# Reading a minibinder's interface with a CRISPR-associated protein

The starting design is an 89-residue minibinder that lays its strands and loops across a mostly helical face of a bacterial CRISPR-associated protein.

Target sequence: MFINLSNHPFASWSSSQLSAAREYGELQEIAFPNIDPELSKAAVQKEAAACVTMILETYPTENLTVHIMGELTFCYYAVRLLKKAGIRCLASTTERIVEETEDHQKLVRFSFVQFREY

Starting binder: NKMEKVKEKAEELADYLKELGYEVRVRRFDSDINAYVVSVSAPDLKKPNGEPKKVYVVFGPEEGAGIIEQFPIPEEIKEKIKKLAKEIQ

Folding the sequences together gives this model.
Amino acid sequence: MFINLSNHPFASWSSSQLSAAREYGELQEIAFPNIDPELSKAAVQKEAAACVTMILETYPTENLTVHIMGELTFCYYAVRLLKKAGIRCLASTTERIVEETEDHQKLVRFSFVQFREY
Amino acid sequence: NKMEKVKEKAEELADYLKELGYEVRVRRFDSDINAYVVSVSAPDLKKPNGEPKKVYVVFGPEEGAGIIEQFPIPEEIKEKIKKLAKEIQ
Repeated sequence: MFINLSNHPFASWSSSQLSAAREYGELQEIAFPNIDPELSKAAVQKEAAACVTMILETYPTENLTVHIMGELTFCYYAVRLLKKAGIRCLASTTERIVEETEDHQKLVRFSFVQFREY
Repeated sequence: NKMEKVKEKAEELADYLKELGYEVRVRRFDSDINAYVVSVSAPDLKKPNGEPKKVYVVFGPEEGAGIIEQFPIPEEIKEKIKKLAKEIQ
């Protein structure tokens, strides 16, 4: 099973990124929690613990993969907890592509390259 | 000790929510984080696959509580969680 826990919903993914994700298993998606910027370190830890608890209770852990990208301090604690539970954790890598329009404006887009393990 | 107080406040929240009609379970978090987890479900709130939607509340010895909502809980309950978390201090 491949769980997308990131600020980038599957609806925004290219076909190549979706195909790469399907190689890990059936696709599931969890909305990335809103991490209040005023939270302390300890509060972010508890948010991560709550989220990881939900994942481990909701999904079979055999061959479970979690794609996680978002607020850095939350992601760090969530990944630490997930890896301690034997769960594979991934992030997406992208290539920055700069294109100029006919009116000389720059368009910046990001193209998926691969998943990288934490 | 401090972890007994964390457990007491987690159980106090559970009792409060059970009186409001929620199904509630309290357990120790299985990790190097010192915490208790309160898992909350409502009988009529289910995911599309038929499994119950849950809210997860985490208490620890430090300030604050972690909350993950698969269904929205009333602000009154969020304020109760905050009060109980402060009482651990």

At the centre, binder Tyr56, Val58 and Ile68 rest on the target helix that carries Lys46, Ala50 and Met54. Binder Arg25, Arg27 and Lys54 form salt bridges with target Glu57, while a binder loop reaches target Leu81 and Lys84. All structures here are predicted, and each outcome comes from comparing modelled interfaces, not from measurement.

## 1. Phe59Asp/Gly64Ala/Gly66Ile

What happens when a strand phenylalanine becomes acidic and two glycines gain side chains?

Prediction: Computed binding goes down sharply. All three original residues graze target Lys46, and the variant cannot be placed reliably. Crowding or a disturbed fold is plausible, but no single edit can be blamed.

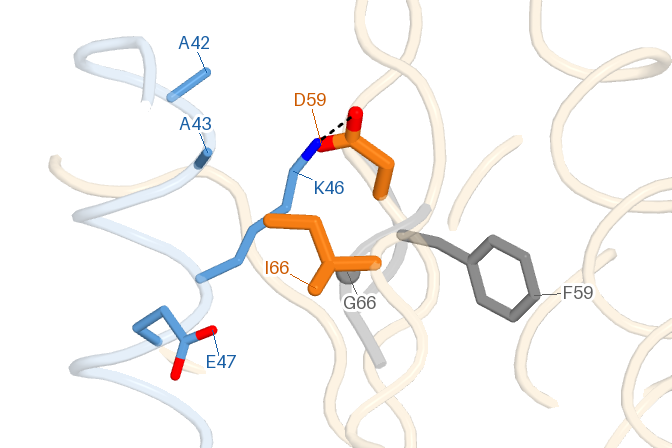
Gly66Ile and Phe59Asp near target Ala42, Ala43, Lys46 and Glu47, with the old binder laid onto the new pose, old side chains gray, new ones orange and target residues blue. In every panel, a dashed line is a polar contact in that particular model; some don't hold up in repeat predictions, and the text doesn't count them.

## 2. Val58Leu

How does one extra carbon in the third strand affect the design?

Prediction: It is predicted to diminish binding greatly. Valine fits against target Lys46, Ala49 and Ala50, whereas leucine yields no dependable pose. The site seems sized for a short, branched side chain.

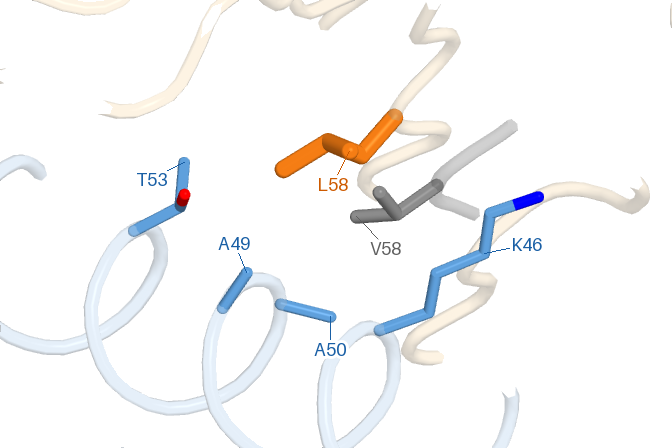
Val58Leu beside target Lys46, Ala49, Ala50 and Thr53.

## 3. Glu51Tyr

What if an acidic loop residue becomes aromatic?

Prediction: Computed binding falls steeply. The glutamate has no stable contact with the target, yet with tyrosine the whole placement becomes uncertain. The contacts do not explain this.

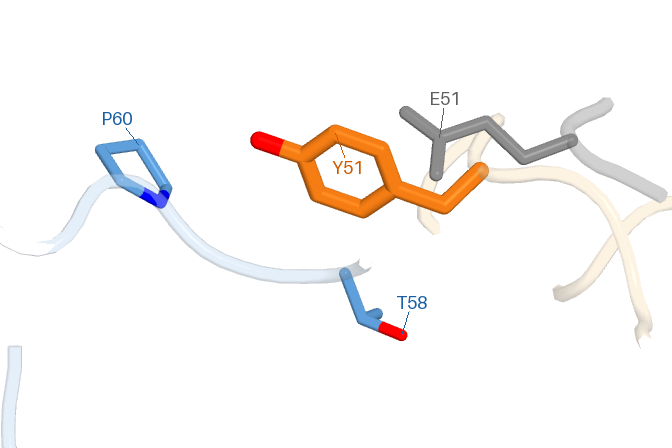
Glu51Tyr with target Thr58 and Pro60.

## 4. Ile68Phe

What does an aromatic ring do in the fourth strand?

Prediction: It is predicted to boost binding greatly. Phenylalanine keeps isoleucine's contacts with target Pro33, Ala50 and Cys51 and adds Met54, probably filling this nonpolar patch more completely. Elsewhere, binder Glu63 gains a hydrogen bond to target Ser40, while binder Ile33 leaves target Leu81. This variant becomes the best design so far.

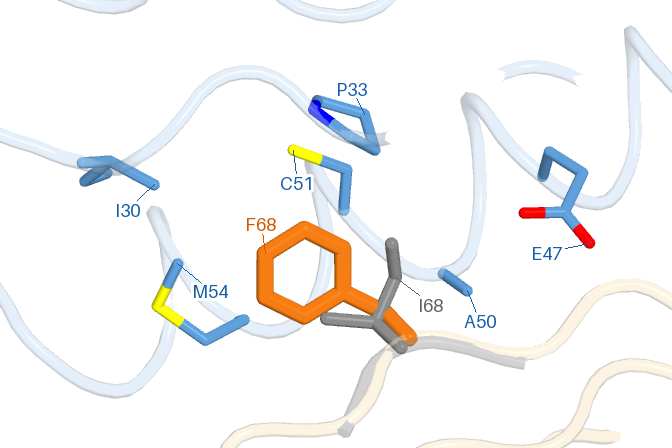
Ile68Phe among target Pro33, Ala50, Cys51 and Met54.

## 5. Glu62Asn

How does a shorter, neutral side chain fare in place of this loop glutamate?

Prediction: Computed binding goes down. Both residues lean on target Ala42. Asparagine adds a backbone hydrogen bond to target Lys46, and binder Ile33 returns to target Leu81, so the contacts do not account for the decline. Losing a negative charge near that lysine may matter.

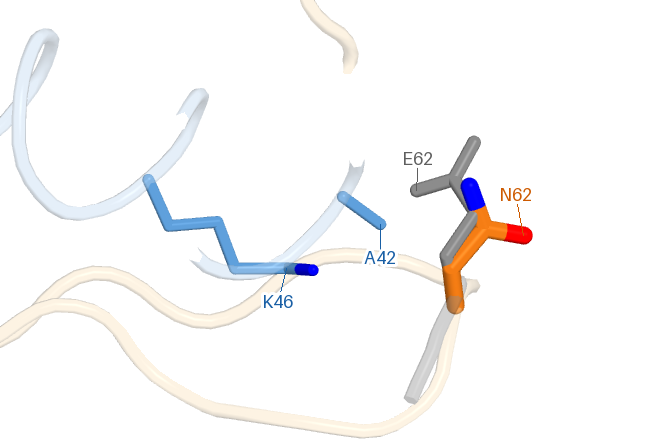
Glu62Asn beside target Ala42 and Lys46.

## 6. Gly64Gln

What follows from giving a loop glycine a long, polar side chain?

Prediction: Computed binding drops a long way. Glycine only brushes target Lys46, while glutamine hydrogen-bonds to target Ser40, meets Ala43 and makes a backbone hydrogen bond to Lys46. However, binder Glu63 loses its own bonds to that serine and lysine, and binder Phe68 loses target Pro33. The new contacts apparently displace a better arrangement.

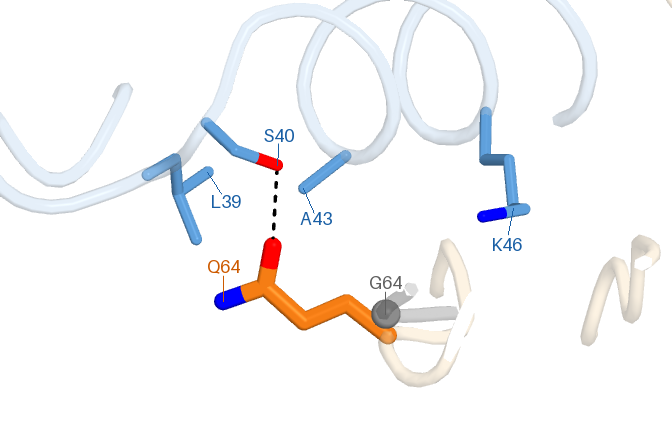
Gly64Gln with target Leu39, Ser40, Ala43 and Lys46.

## 7. Gly60Lys

What if another glycine in that loop takes on a positive charge?

Prediction: The edit is predicted to diminish binding. Glycine skims target Lys46, but the variant sits differently, with its lysine just reaching target Glu29. Added bulk or repulsion between the lysines could disfavor the original pose.

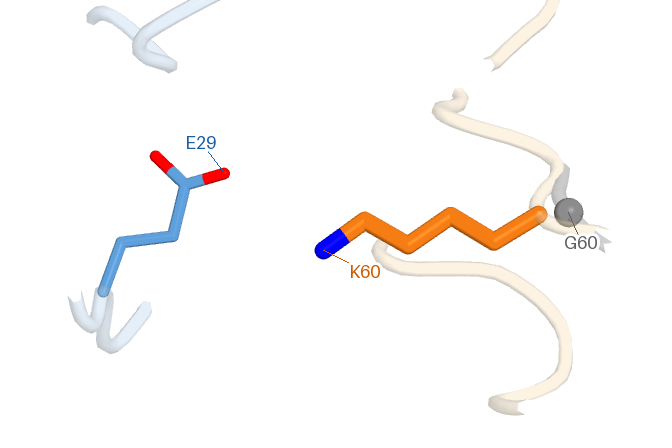
Gly60Lys near target Glu29, with the old binder laid onto the new pose.

## 8. Arg27Lys/Val58Tyr/Phe68Trp

How do two bulkier strand residues combine with a swap that preserves charge?

Prediction: Computed binding goes down heavily. Beforehand, binder Arg27 pairs with target Glu57, and binder Val58 and Phe68 both touch target Ala50. Afterward, no trustworthy pose emerges. Crowding at position 58 would fit the leucine result, though the other edits may contribute.

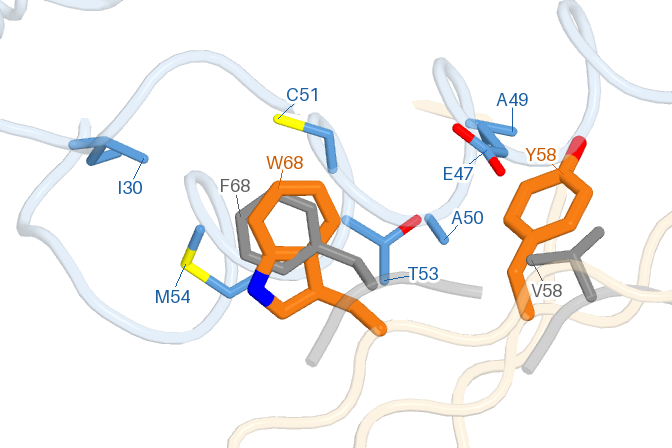
Phe68Trp and Val58Tyr near target Ala49, Ala50, Cys51, Thr53 and Met54.

## 9. Ser31Leu

What happens when a small, polar loop residue turns hydrophobic?

Prediction: Computed binding goes up sharply. Serine scarcely reaches target Leu81 and Lys84, whereas leucine settles against both and against Ala85. Lysine's long hydrocarbon stem can form part of a nonpolar patch, and leucine probably buries this one. The edit joins Ile68Phe in the best design so far.

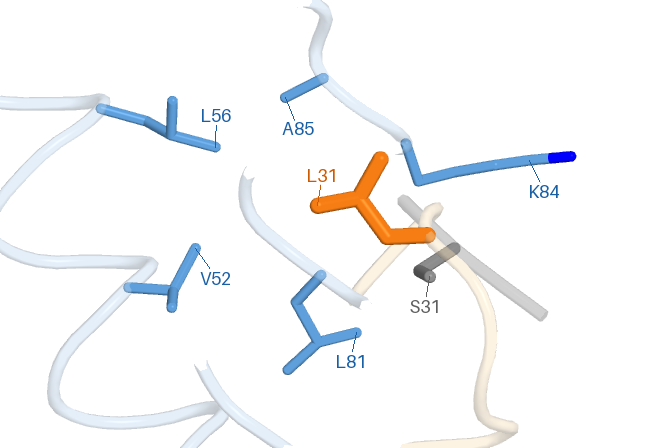
Ser31Leu among target Val52, Leu56, Leu81, Lys84 and Ala85.

## 10. Lys47Leu/Glu51Lys/Tyr56Phe

What comes of removing one loop charge, reversing another and dropping a strand hydroxyl?

Prediction: Together they are predicted to boost binding. Binder position 47 grazes target Thr58 before and after. Binder Lys51, unlike the glutamate, lies against target Thr58 and hydrogen-bonds to the backbone of Glu57 and Thr58. These end a helix, where exposed carbonyls suit a positive charge.

Binder Phe56 still covers target Thr53, Met54 and Glu57, but gives up tyrosine's hydrogen bond to Glu57 and contact with Ala50. Binder Asn49 and Gln70 gain hydrogen bonds to target Thr58, while binder Phe68 loses target Pro33. All three edits are carried forward, and their separate contributions are unresolved.

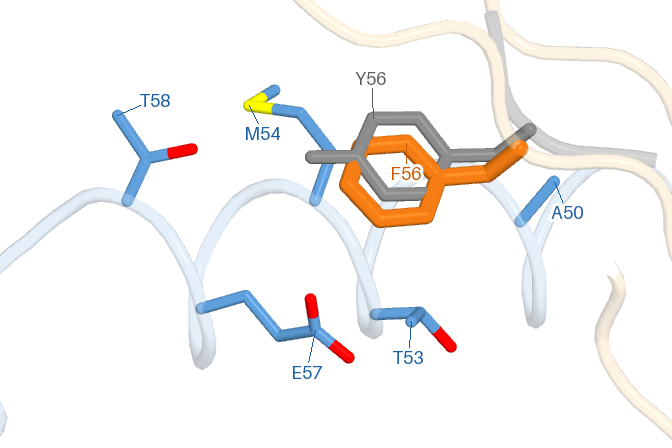
Tyr56Phe with target Ala50, Thr53, Met54, Glu57 and Thr58.

## 11. Val24Ala/Asp32Glu/Phe68Met

How does the design respond to a smaller strand residue, a longer loop acid and a flexible chain in place of a ring?

Prediction: Computed binding is about unchanged. Binder position 24 makes no lasting target contact either way, and the acid at 32 moves its salt bridge from target Lys84 to Arg80. Methionine keeps the ring's contacts and adds target Pro33, suggesting that it also suits this patch, although the edits could offset one another. They are not kept.

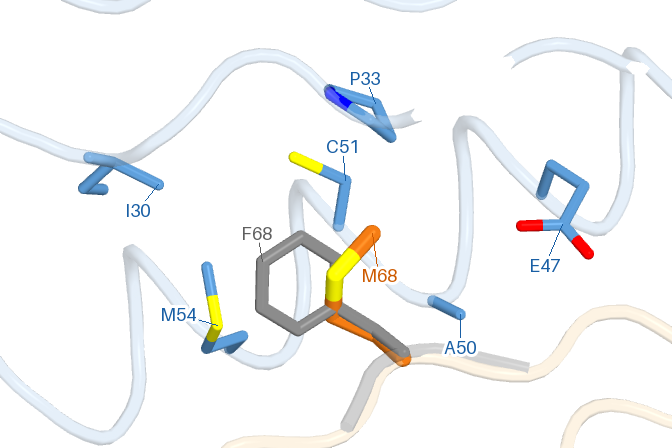
Phe68Met among target Pro33, Ala50, Cys51 and Met54.

## 12. Lys51Tyr

What does tyrosine do at this loop position when it replaces lysine?

Prediction: Computed binding goes down. The ring still touches target Thr58, but lysine's hydrogen bonds to the target backbone vanish, as do those from binder Asn49 and Gln70 to that threonine. Lysine appears to hold this polar network together.

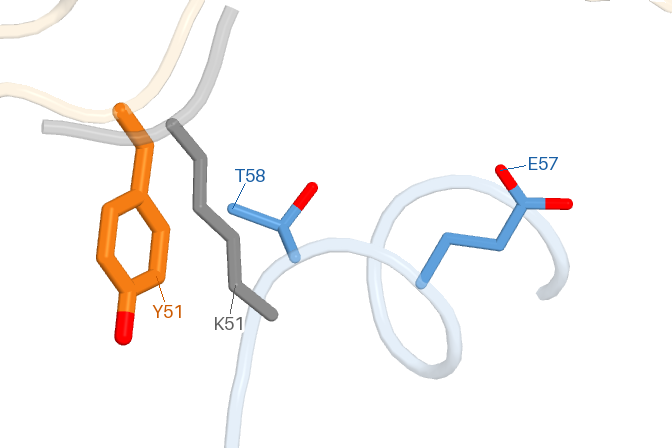
Lys51Tyr beside target Glu57 and Thr58.

## 13. Gly64Leu

How does a hydrophobic side chain fare in place of this loop glycine?

Prediction: It is predicted to diminish binding greatly. Leucine meets target Ala43, and binder Glu62 gains a salt bridge to target Lys46, but binder Glu63 again loses its bonds to target Ser40 and Lys46. Since polar and nonpolar replacements share this cost, the loop probably needs glycine's small size or backbone freedom.

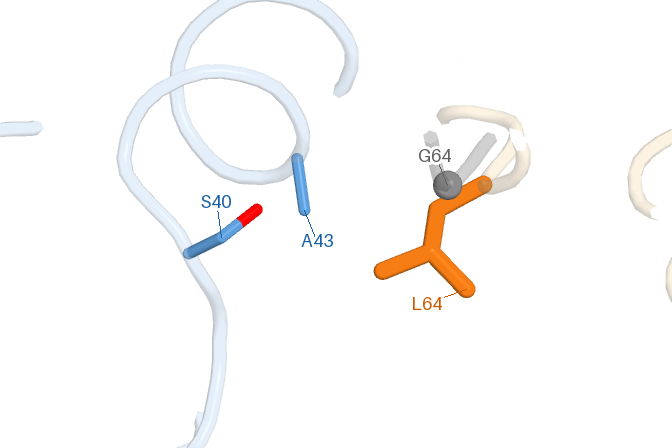
Gly64Leu near target Ser40 and Ala43.

## 14. Leu31Phe/Lys51His/Val58Gln

What if two loop residues become rings and the central valine turns polar?

Prediction: Computed binding falls far, and the model cannot settle on a placement. The original residues engage three separate sites, around target Leu81, Thr58 and Ala50. Burying an amide against alanines could be costly, but these effects cannot be separated.

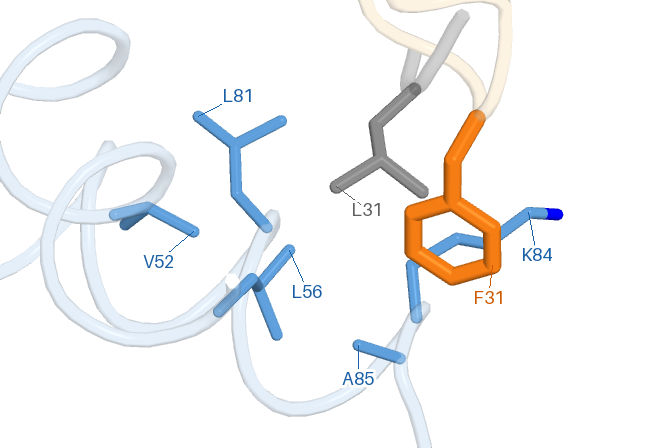
Leu31Phe with target Val52, Leu56, Leu81, Lys84 and Ala85.

## 15. Asn49Met

What changes when a loop amide gives way to a flexible, nonpolar chain?

Prediction: Computed binding holds roughly level. A hydrogen bond to the backbone of target Thr58 is exchanged for packing against target Tyr59, apparently an even trade. The best design so far keeps asparagine.

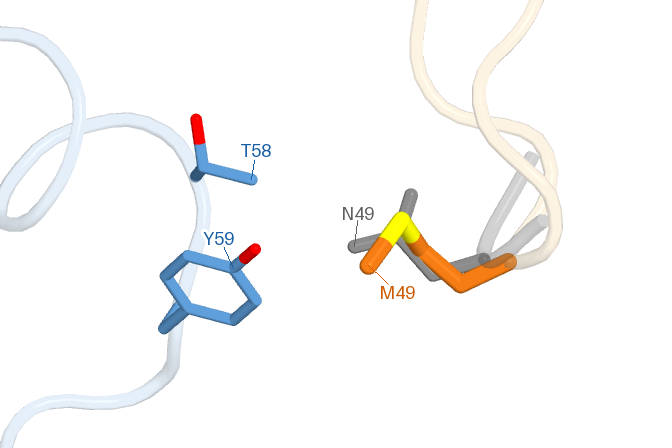
Asn49Met beside target Thr58 and Tyr59.

## 16. Ser39Lys/Asn49Tyr/Val58Trp

What results from adding a charge to the second strand along with two large aromatics?

Prediction: Computed binding goes down steeply. Originally, binder Ser39 brushes target Glu57, binder Asn49 bonds to target Thr58, and binder Val58 nestles against the central helix. The variant has no reliable pose, like every other that replaces Val58. Tryptophan's bulk is therefore a likely cause, though it is not isolated.

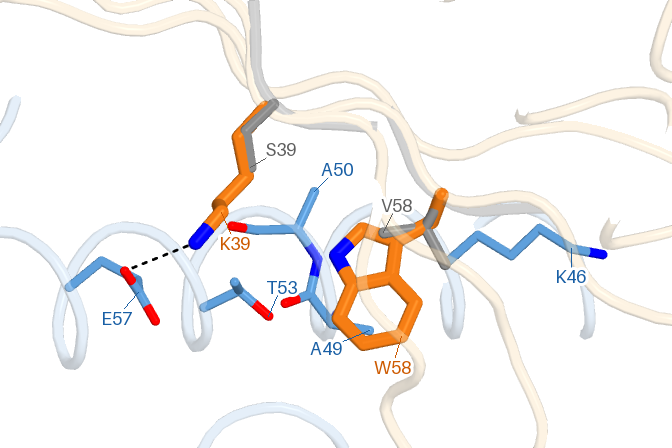
Val58Trp and Ser39Lys near target Lys46, Ala49, Ala50, Thr53 and Glu57.

## The resulting design

The overall best is variant 10, which carries Ser31Leu/Lys47Leu/Glu51Lys/Tyr56Phe/Ile68Phe. Its computed binding is far above that of the start, and its interface is modelled with confidence.

Final binder: NKMEKVKEKAEELADYLKELGYEVRVRRFDLDINAYVVSVSAPDLKLPNGKPKKVFVVFGPEEGAGIFEQFPIPEEIKEKIKKLAKEIQ

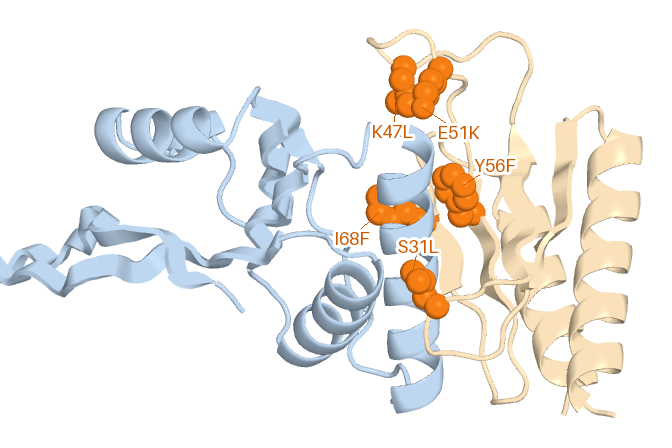
The whole final complex, with the target pale blue, the binder pale orange and side chains that differ from the start as orange spheres.

## What this target wants from a binder

The predictions favor nonpolar side chains sized to each patch. These are binder Val58 against target Ala49 and Ala50, binder Phe68 over target Cys51 and Met54, and binder Leu31 on target Leu81, Lys84 and Ala85. Binder rings at 29 and 56 complete this surface, and methionine may also serve at 68.

Around it, they favor polar partners: binder Arg27 and Lys54 for target Glu57, an acid at binder position 32 for target Lys84 or Arg80, binder Lys51 at the helix end, and binder Glu63 for target Ser40 and Lys46. Binder position 49 accepts asparagine or methionine.

On the binder, they argue against enlarging Val58, placing tyrosine at 51, exchanging Glu62 for asparagine, or adding long side chains at Gly60 or Gly64, where new contacts come with a changed pose or broken hydrogen bonds nearby.